Client: The target is the ParE toxin of a parDE toxin-antitoxin system from Bacillota: MRIEISRQAEKDLAKIEMPIRKRIIKELLDLENSLAGKDIKKLKGEIDRWRLRVGDYHIIMTIDQDKVIILVLHIGHRREIYR

The starting binder is a nanobody: QVQLQESGGGLVQAGGSLRLSCAASGSIDSRNPMGWYRQAPGKEREFVAGIIIGDYEIYADSVKGRFTISRDNAKNTVYLQMNSLKPEDTAVYYCAVSLDTTIYPGMFAVRNMDYWGQGTQVTVSS

How does it sit?

Consultant: All structures and changes in binding here are predicted, not measured, and numbering is sequential along each chain. The binder's CDR3 lies along the target's Arg2–Glu4 strand and reaches Glu32. CDR1 meets the target around Arg7 and Glu10, while CDR2 covers its Ile5 and the helix from Lys22 to Leu29. Each design mutates the template, the best binder so far.

Client: In CDR3, what would you expect from serine in place of Thr102, which packs against the target's Arg2, Ile3 and Glu4?

Consultant: Weaker predicted binding. Serine hydrogen-bonds to Arg2 but loses packing there and on Ile3, and two other binder links to Glu4 vanish. Threonine's methyl may help seat the loop.

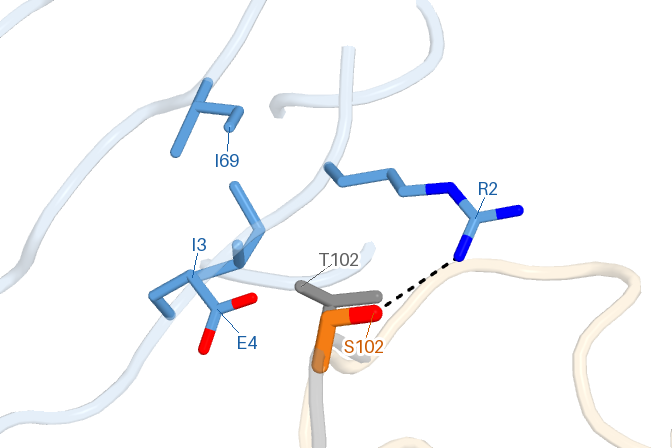
Serine in place of Thr102 near the target's Arg2–Glu4, with the old side chain gray, the new orange and target residues blue. The close-ups each come from a single predicted structure, whose polar contacts are dashed; the discussion ignores those that don't recur across predictions.

Client: CDR2's Tyr56 rests on the target's Lys22, Ile25, Lys26 and Leu29. Does histidine in its place help, or is it a liability?

Consultant: A predicted liability. Histidine reaches only Lys22 and Ile25, so its smaller ring probably covers too little helix.

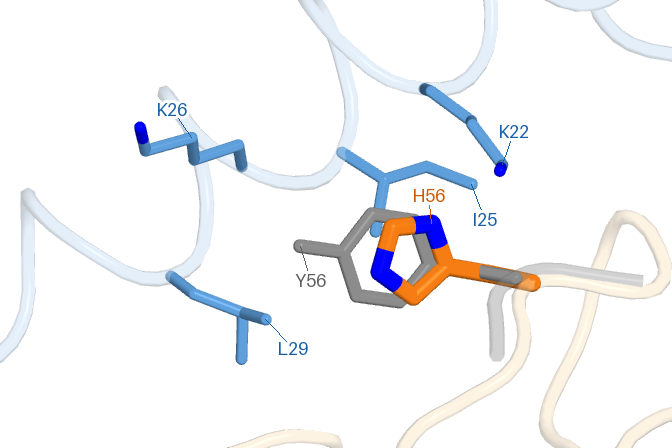
Histidine in place of Tyr56, by the target's Lys22, Ile25, Lys26 and Leu29.

Client: Is leucine in place of CDR3's Pro105, which leans on the target's Glu32, a gain in affinity?

Consultant: No, predicted affinity is about unchanged. Leucine still packs there and adds a backbone hydrogen bond to Glu32, apparently without net benefit.

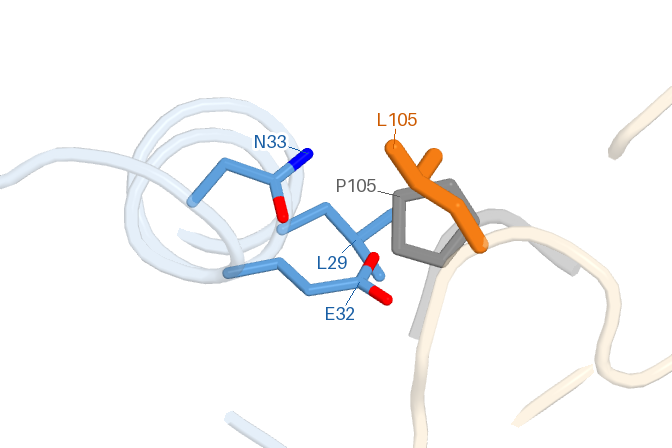
Leucine in place of Pro105, beside the target's Glu32.

Client: Thr101 hydrogen-bonds to the target's Glu4, and Ile103 pairs backbones with Ile3 and packs on Ile3 and Leu29. Are serine in place of Thr101, leucine in place of Ile103 and serine in place of Pro105 worth it?

Consultant: Yes, a gain is predicted, making this the template. Ser101 gives up Glu4, but Leu103 adds packing on Ile5, and Ser105 bonds to Glu32 through backbone and side chain. The binder's Arg31 switches its salt bridge from Glu4 to Glu10, and its Ile52 meets Leu29. No mutation can be credited alone.

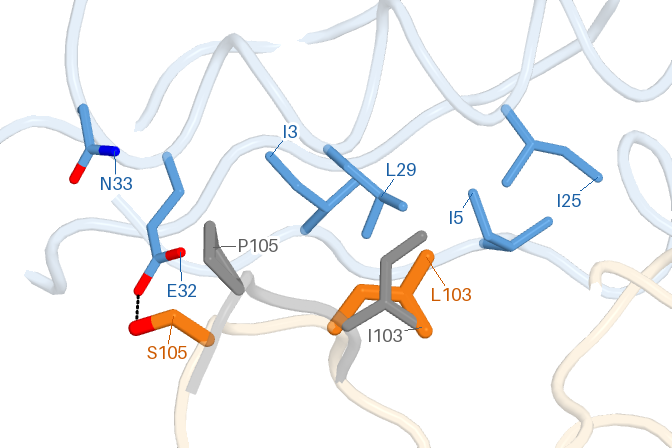
Leucine in place of Ile103 and serine in place of Pro105, near the target's Ile3, Ile5, Leu29 and Glu32.

Client: What would glutamine in place of CDR3's Met107, which grazes the target's Leu29, do?

Consultant: Probably weaken binding. Glutamine grazes it too, but the binder's Ile52 leaves Leu29 and Thr102 loses a hydrogen bond to Arg2. Methionine may support neighbouring residues.

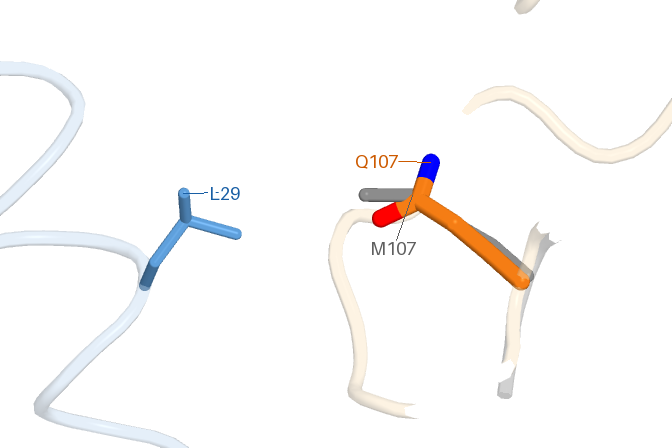
Glutamine in place of Met107, near the target's Leu29.

Client: Is valine in place of Ser105, with its two bonds to the target's Glu32, a help or a liability?

Consultant: A liability, as modelled. Only the backbone bond survives, and the binder's Arg31 loses its Glu10 bridge. Serine's hydroxyl seems to matter.

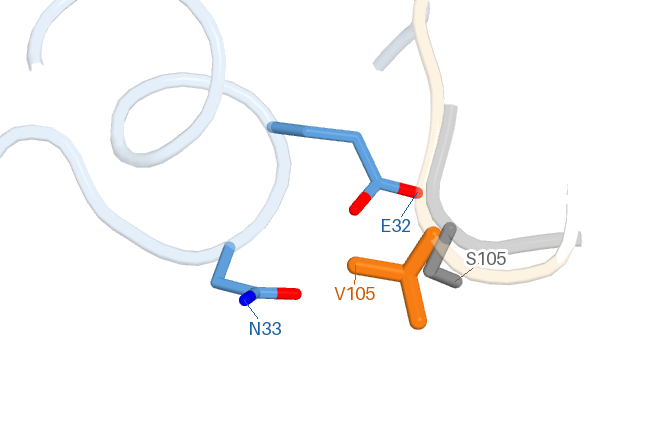
Valine in place of Ser105, beside the target's Glu32.

Client: CDR1's Asp29 forms a salt bridge with the target's Arg7, while Thr102 and Tyr104 touch Arg2. Do tyrosine in place of Asp29, aspartate in place of Thr102 and serine in place of Tyr104 raise affinity?

Consultant: No, predicted affinity falls. Tyr29 makes no steady contact and Ser104 hardly any. Asp102 bridges to Arg2 but sits near the target's Glu4, where repulsion may offset that.

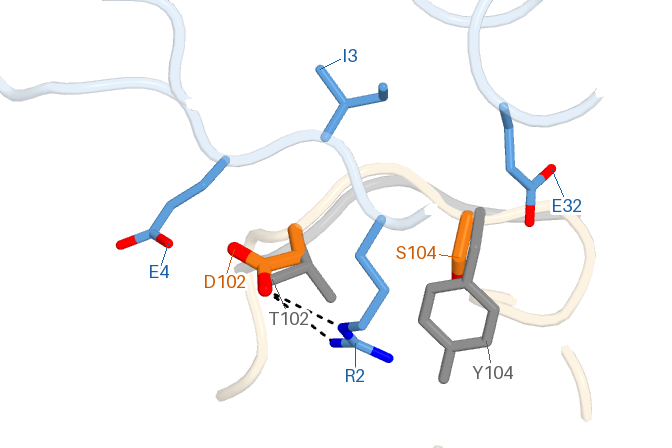
Aspartate in place of Thr102 and serine in place of Tyr104, near the target's Arg2, Glu4 and Glu32.

Client: CDR3's Asp100 bridges to the target's Arg2, which Tyr104 also touches. Are methionine in place of the helix-covering Tyr56, glycine in place of Asp100 and phenylalanine in place of Tyr104 worthwhile?

Consultant: No, binding is predicted to fall sharply. Phe104 keeps Arg2 and adds Glu32, but Met56 misses Lys26 and Leu29, and glycine forfeits the bridge. Both losses plausibly contribute.

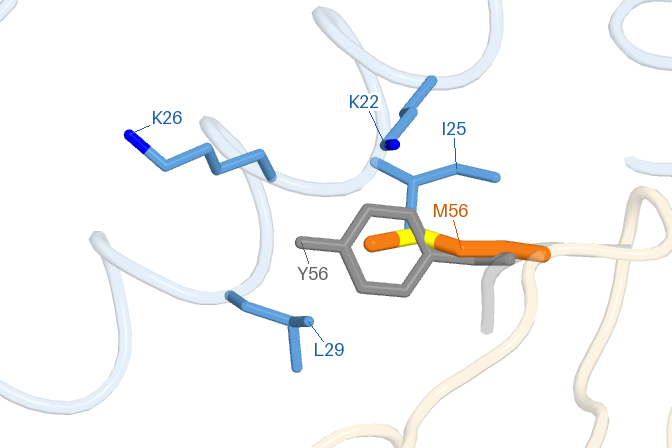
Methionine in place of Tyr56, along the target's Lys22–Leu29 helix.

Client: Ser30 hydrogen-bonds to the target's Glu10, and Asp29 and Asp100 hold its arginines. What do you expect from serine in place of Asp29, aspartate in place of Ser30 and threonine in place of Asp100?

Consultant: Probably weaker binding. Both salt bridges go, and Asp30 puts negative charge beside Glu10, a likely mismatch.

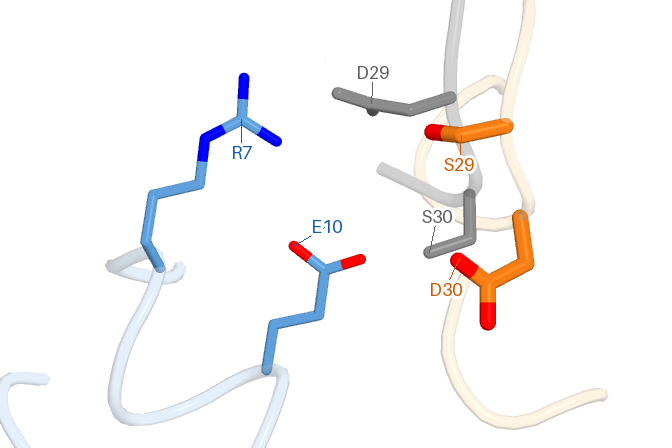
Serine in place of Asp29 and aspartate in place of Ser30, near the target's Arg7 and Glu10.

Client: CDR1's Arg31 bridges to the target's Glu10, bonds to Ile5's backbone and packs on Arg7. Ser101 brushes Ile3, and Thr102 holds Arg2. Do isoleucine in place of Arg31, threonine in place of Ser101 and serine in place of Thr102 help or hurt?

Consultant: They are predicted to hurt. Ile31 merely packs on Glu10, Thr101 has no steady contact, and Ser102 keeps only its hydrogen bond. Losing arginine's polar links may contribute.

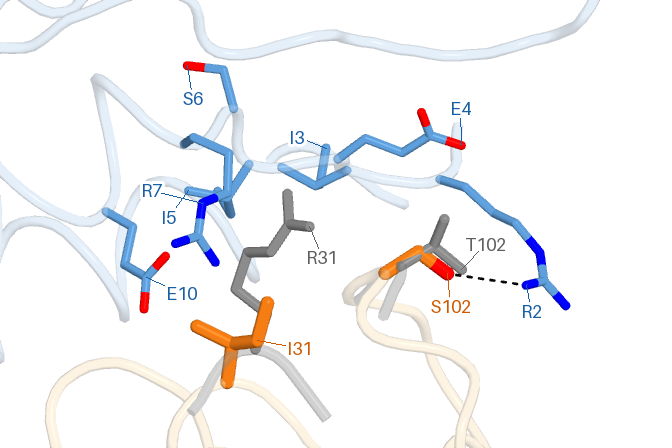
Isoleucine in place of Arg31 and serine in place of Thr102, along the target's Arg2–Glu10 stretch.

Client: The backbone of CDR2's Gly54 bonds to the target's Arg21. Do asparagine in place of Asp29, alanine in place of Gly54 and proline in place of Tyr104, affecting the Arg7, Arg21 and Arg2 contacts, improve affinity?

Consultant: No, predicted affinity drops steeply. Pro104 still touches Arg2, but Asn29 loses Arg7, and Ala54 trades the bond for packing on Arg21 and Ile25. The lost polar links may share the blame.

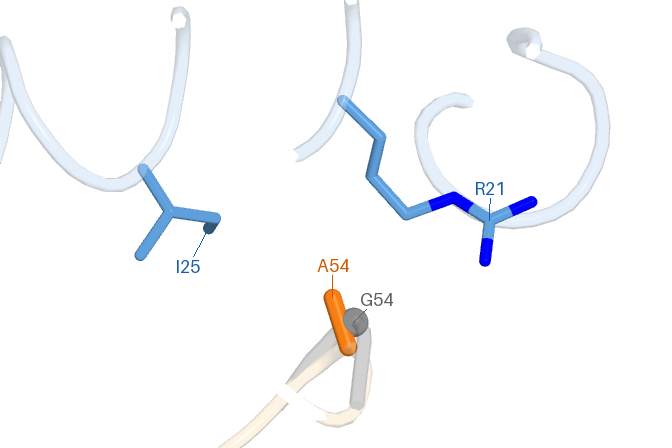
Alanine in place of Gly54, by the target's Arg21 and Ile25.

Client: CDR2's Ile53 packs on the target's Ile5 and Glu10. Is valine in its place worth it?

Consultant: Yes, a gain is predicted, and this becomes the template. Valine touches the same residues, so the contacts don't explain why.

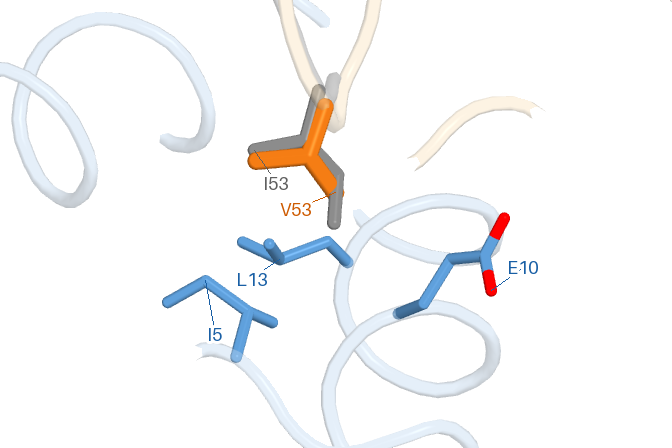
Valine in place of Ile53, near the target's Ile5, Glu10 and Leu13.

Client: Between them, Val53, Leu103 and Ser105 hold the target's Ile3, Ile5, Glu10, Leu29 and Glu32. What would alanine in place of Val53, methionine in place of Leu103 and arginine in place of Ser105 do?

Consultant: Probably weaken binding greatly. Met103 keeps leucine's contacts, but Ala53 loses Glu10, perhaps being too small. Arg105 forms no salt bridge to replace serine's side-chain bond.

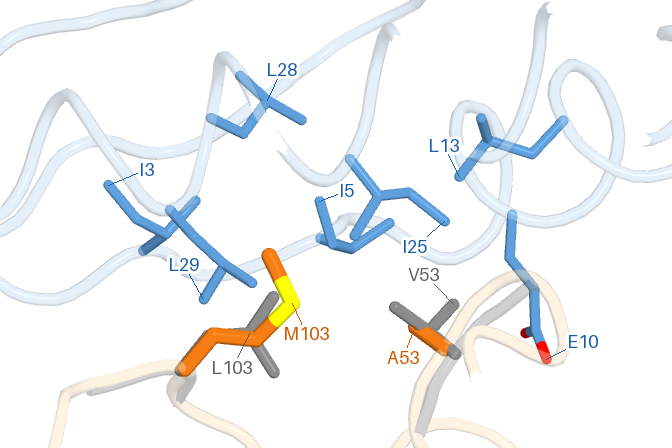
Alanine in place of Val53 and methionine in place of Leu103, near the target's Ile3, Ile5, Glu10 and Leu29.

Client: Arg31 and Val53 meet the target's Ile5 and Glu10, and Ser105 its Glu32. Are asparagine in place of Arg31, isoleucine in place of Val53 and proline in place of Ser105 a help or a liability?

Consultant: A large predicted liability. Asn31 bonds to Glu10 and Ile53 adds Leu13, but proline loses both Glu32 bonds. The binder's Asp29, Ser30 and Gly54 also lose their polar links, suggesting a shifted fit.

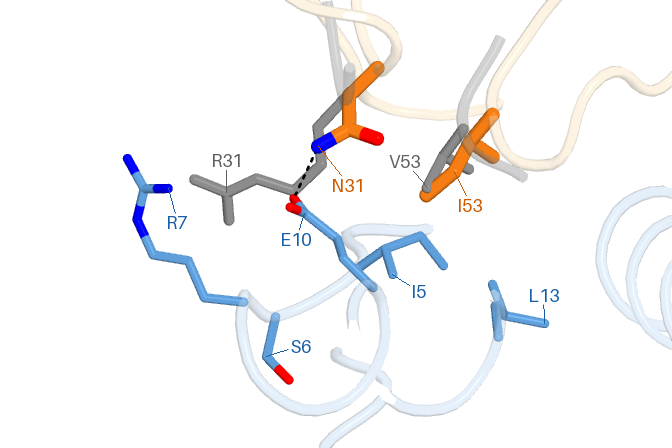
Asparagine in place of Arg31 and isoleucine in place of Val53, near the target's Ile5, Glu10 and Leu13.

Client: Does tryptophan in place of Arg31, partner to the target's Glu10, gain affinity?

Consultant: No, predicted affinity falls heavily. The ring packs on Ile5, Glu10, Leu13 and Ile25, but CDR1 loses its polar links to Arg7 and Glu10. Extra packing apparently cannot replace them.

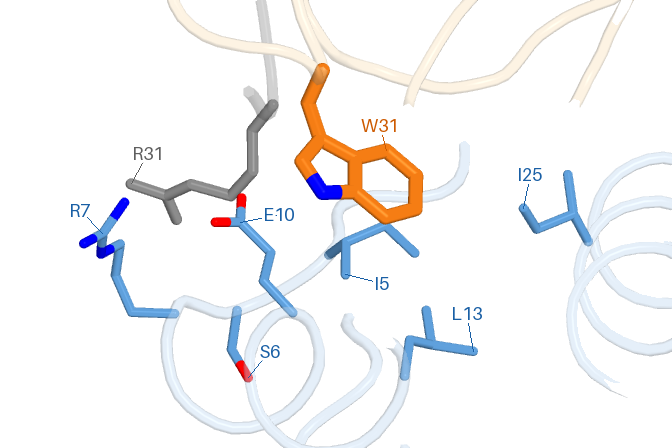
Tryptophan in place of Arg31, near the target's Ile5, Glu10, Leu13 and Ile25.

Client: Gly54 holds the target's Arg21, while Leu103 and Tyr104 line its strand. Are lysine in place of Gly54, serine in place of Leu103 and lysine in place of Tyr104 worthwhile?

Consultant: No, predicted binding is far poorer, and no reliable placement emerges, so the cause is uncertain. Lysines near target arginines and a lost hydrophobic anchor are both suspects.

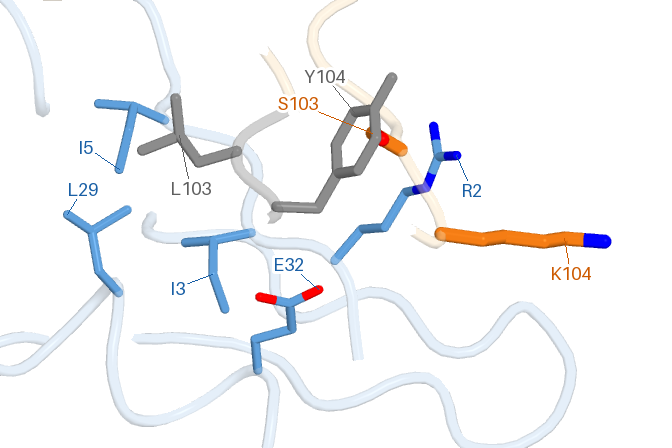
Serine in place of Leu103 and lysine in place of Tyr104, laid onto the template's pose near the target's Arg2, Ile3 and Leu29.

Client: At the target's Arg21, Ile3 and Glu32 contacts, what do you expect from methionine in place of Gly54, valine in place of Leu103 and histidine in place of Ser105?

Consultant: Much weaker predicted binding. Met54 packs widely but loses the Arg21 bond, Val103 stops packing on Ile3 and Ile5, and His105 keeps only the backbone bond of serine's two. Each could contribute.

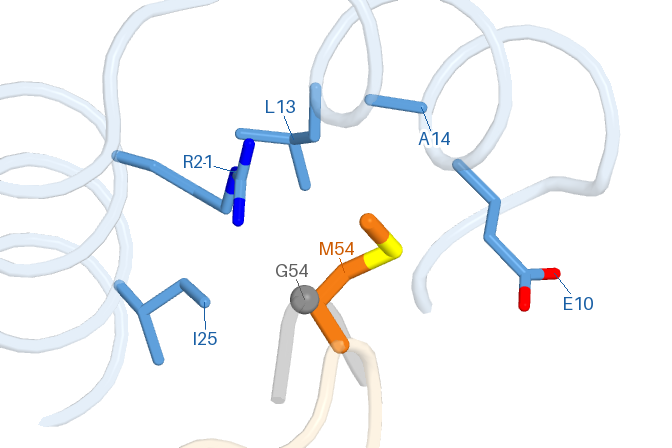
Methionine in place of Gly54, among the target's Glu10, Leu13, Ala14, Arg21 and Ile25.

Client: Does isoleucine in place of Thr102, which bonds to and packs on the target's Arg2, help or hurt?

Consultant: It is predicted to hurt badly. Isoleucine packs on Arg2 and Glu4 without the hydrogen bond, and the binder's Asp100 loses its bridge. Given serine's result, both hydroxyl and methyl seem useful.

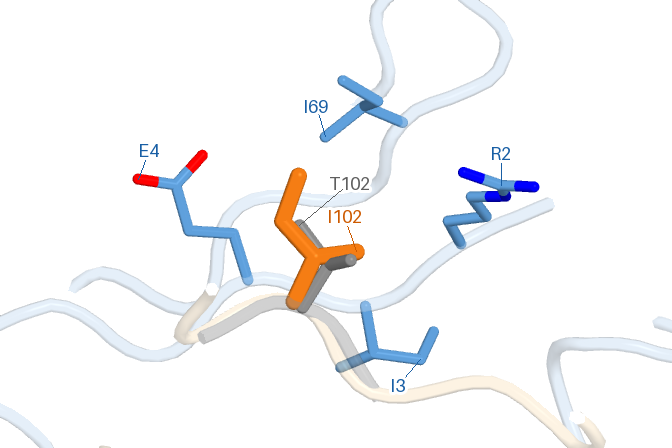
Isoleucine in place of Thr102, near the target's Arg2–Glu4.

Client: Does asparagine alone in place of Arg31, which contacts the target's Ile5, Arg7 and Glu10, raise affinity?

Consultant: No, predicted affinity falls. Asparagine hydrogen-bonds to Glu10 and Ile5's backbone, but lacks the salt bridge and Arg7 packing, so arginine's charge and reach probably matter.

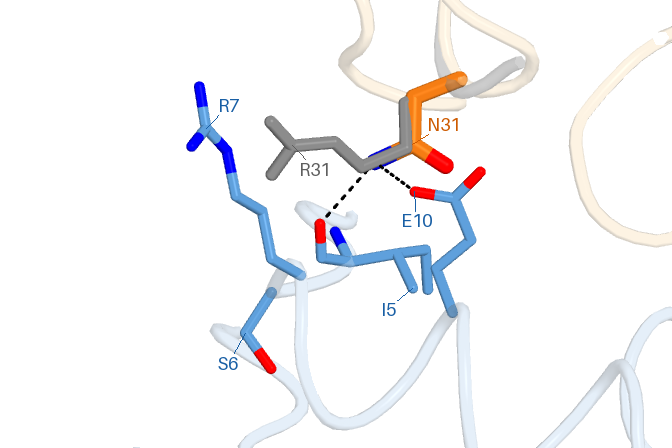
Asparagine in place of Arg31, near the target's Ile5, Arg7 and Glu10.

Client: Which design comes out best?

Consultant: The one carrying Val53, Ser101, Leu103 and Ser105, with a confidently modelled interface and far better predicted binding than the start: QVQLQESGGGLVQAGGSLRLSCAASGSIDSRNPMGWYRQAPGKEREFVAGIIVGDYEIYADSVKGRFTISRDNAKNTVYLQMNSLKPEDTAVYYCAVSLDSTLYSGMFAVRNMDYWGQGTQVTVSS

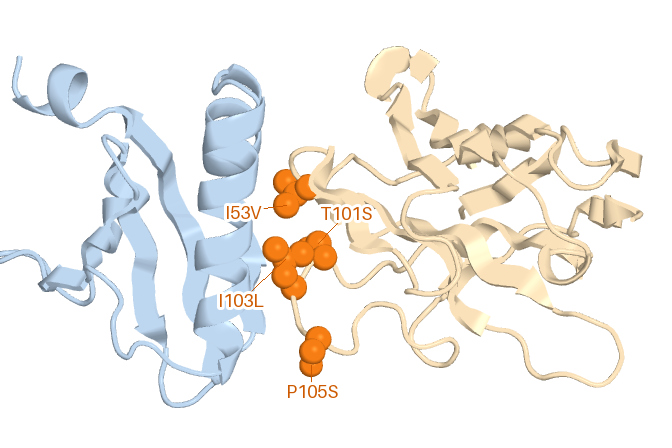
The final complex, target pale blue and binder pale orange, with side chains that differ from the start as orange spheres.

Client: So what does this target want?

Consultant: The predictions favor hydrophobic packing flanked by matched polar groups. The binder's Leu103 pairs backbones with the target's Ile3 and packs on Ile3, Ile5 and Leu29, with compact Val53 on Ile5 and broad Tyr56 along the helix. Around them, Arg31 and Ser30 meet the target's Glu10, Thr102 its Arg2, and Ser105's hydroxyl its Glu32.

Aspartates at binder positions 29 and 100, facing the target's arginines, plus Gly54 and Tyr104, also look favored, though they change only in combinations. Avoid shrinking Tyr56, putting glutamine at 107, adding acids beside the target's glutamates, or trading these polar links for hydrophobic bulk.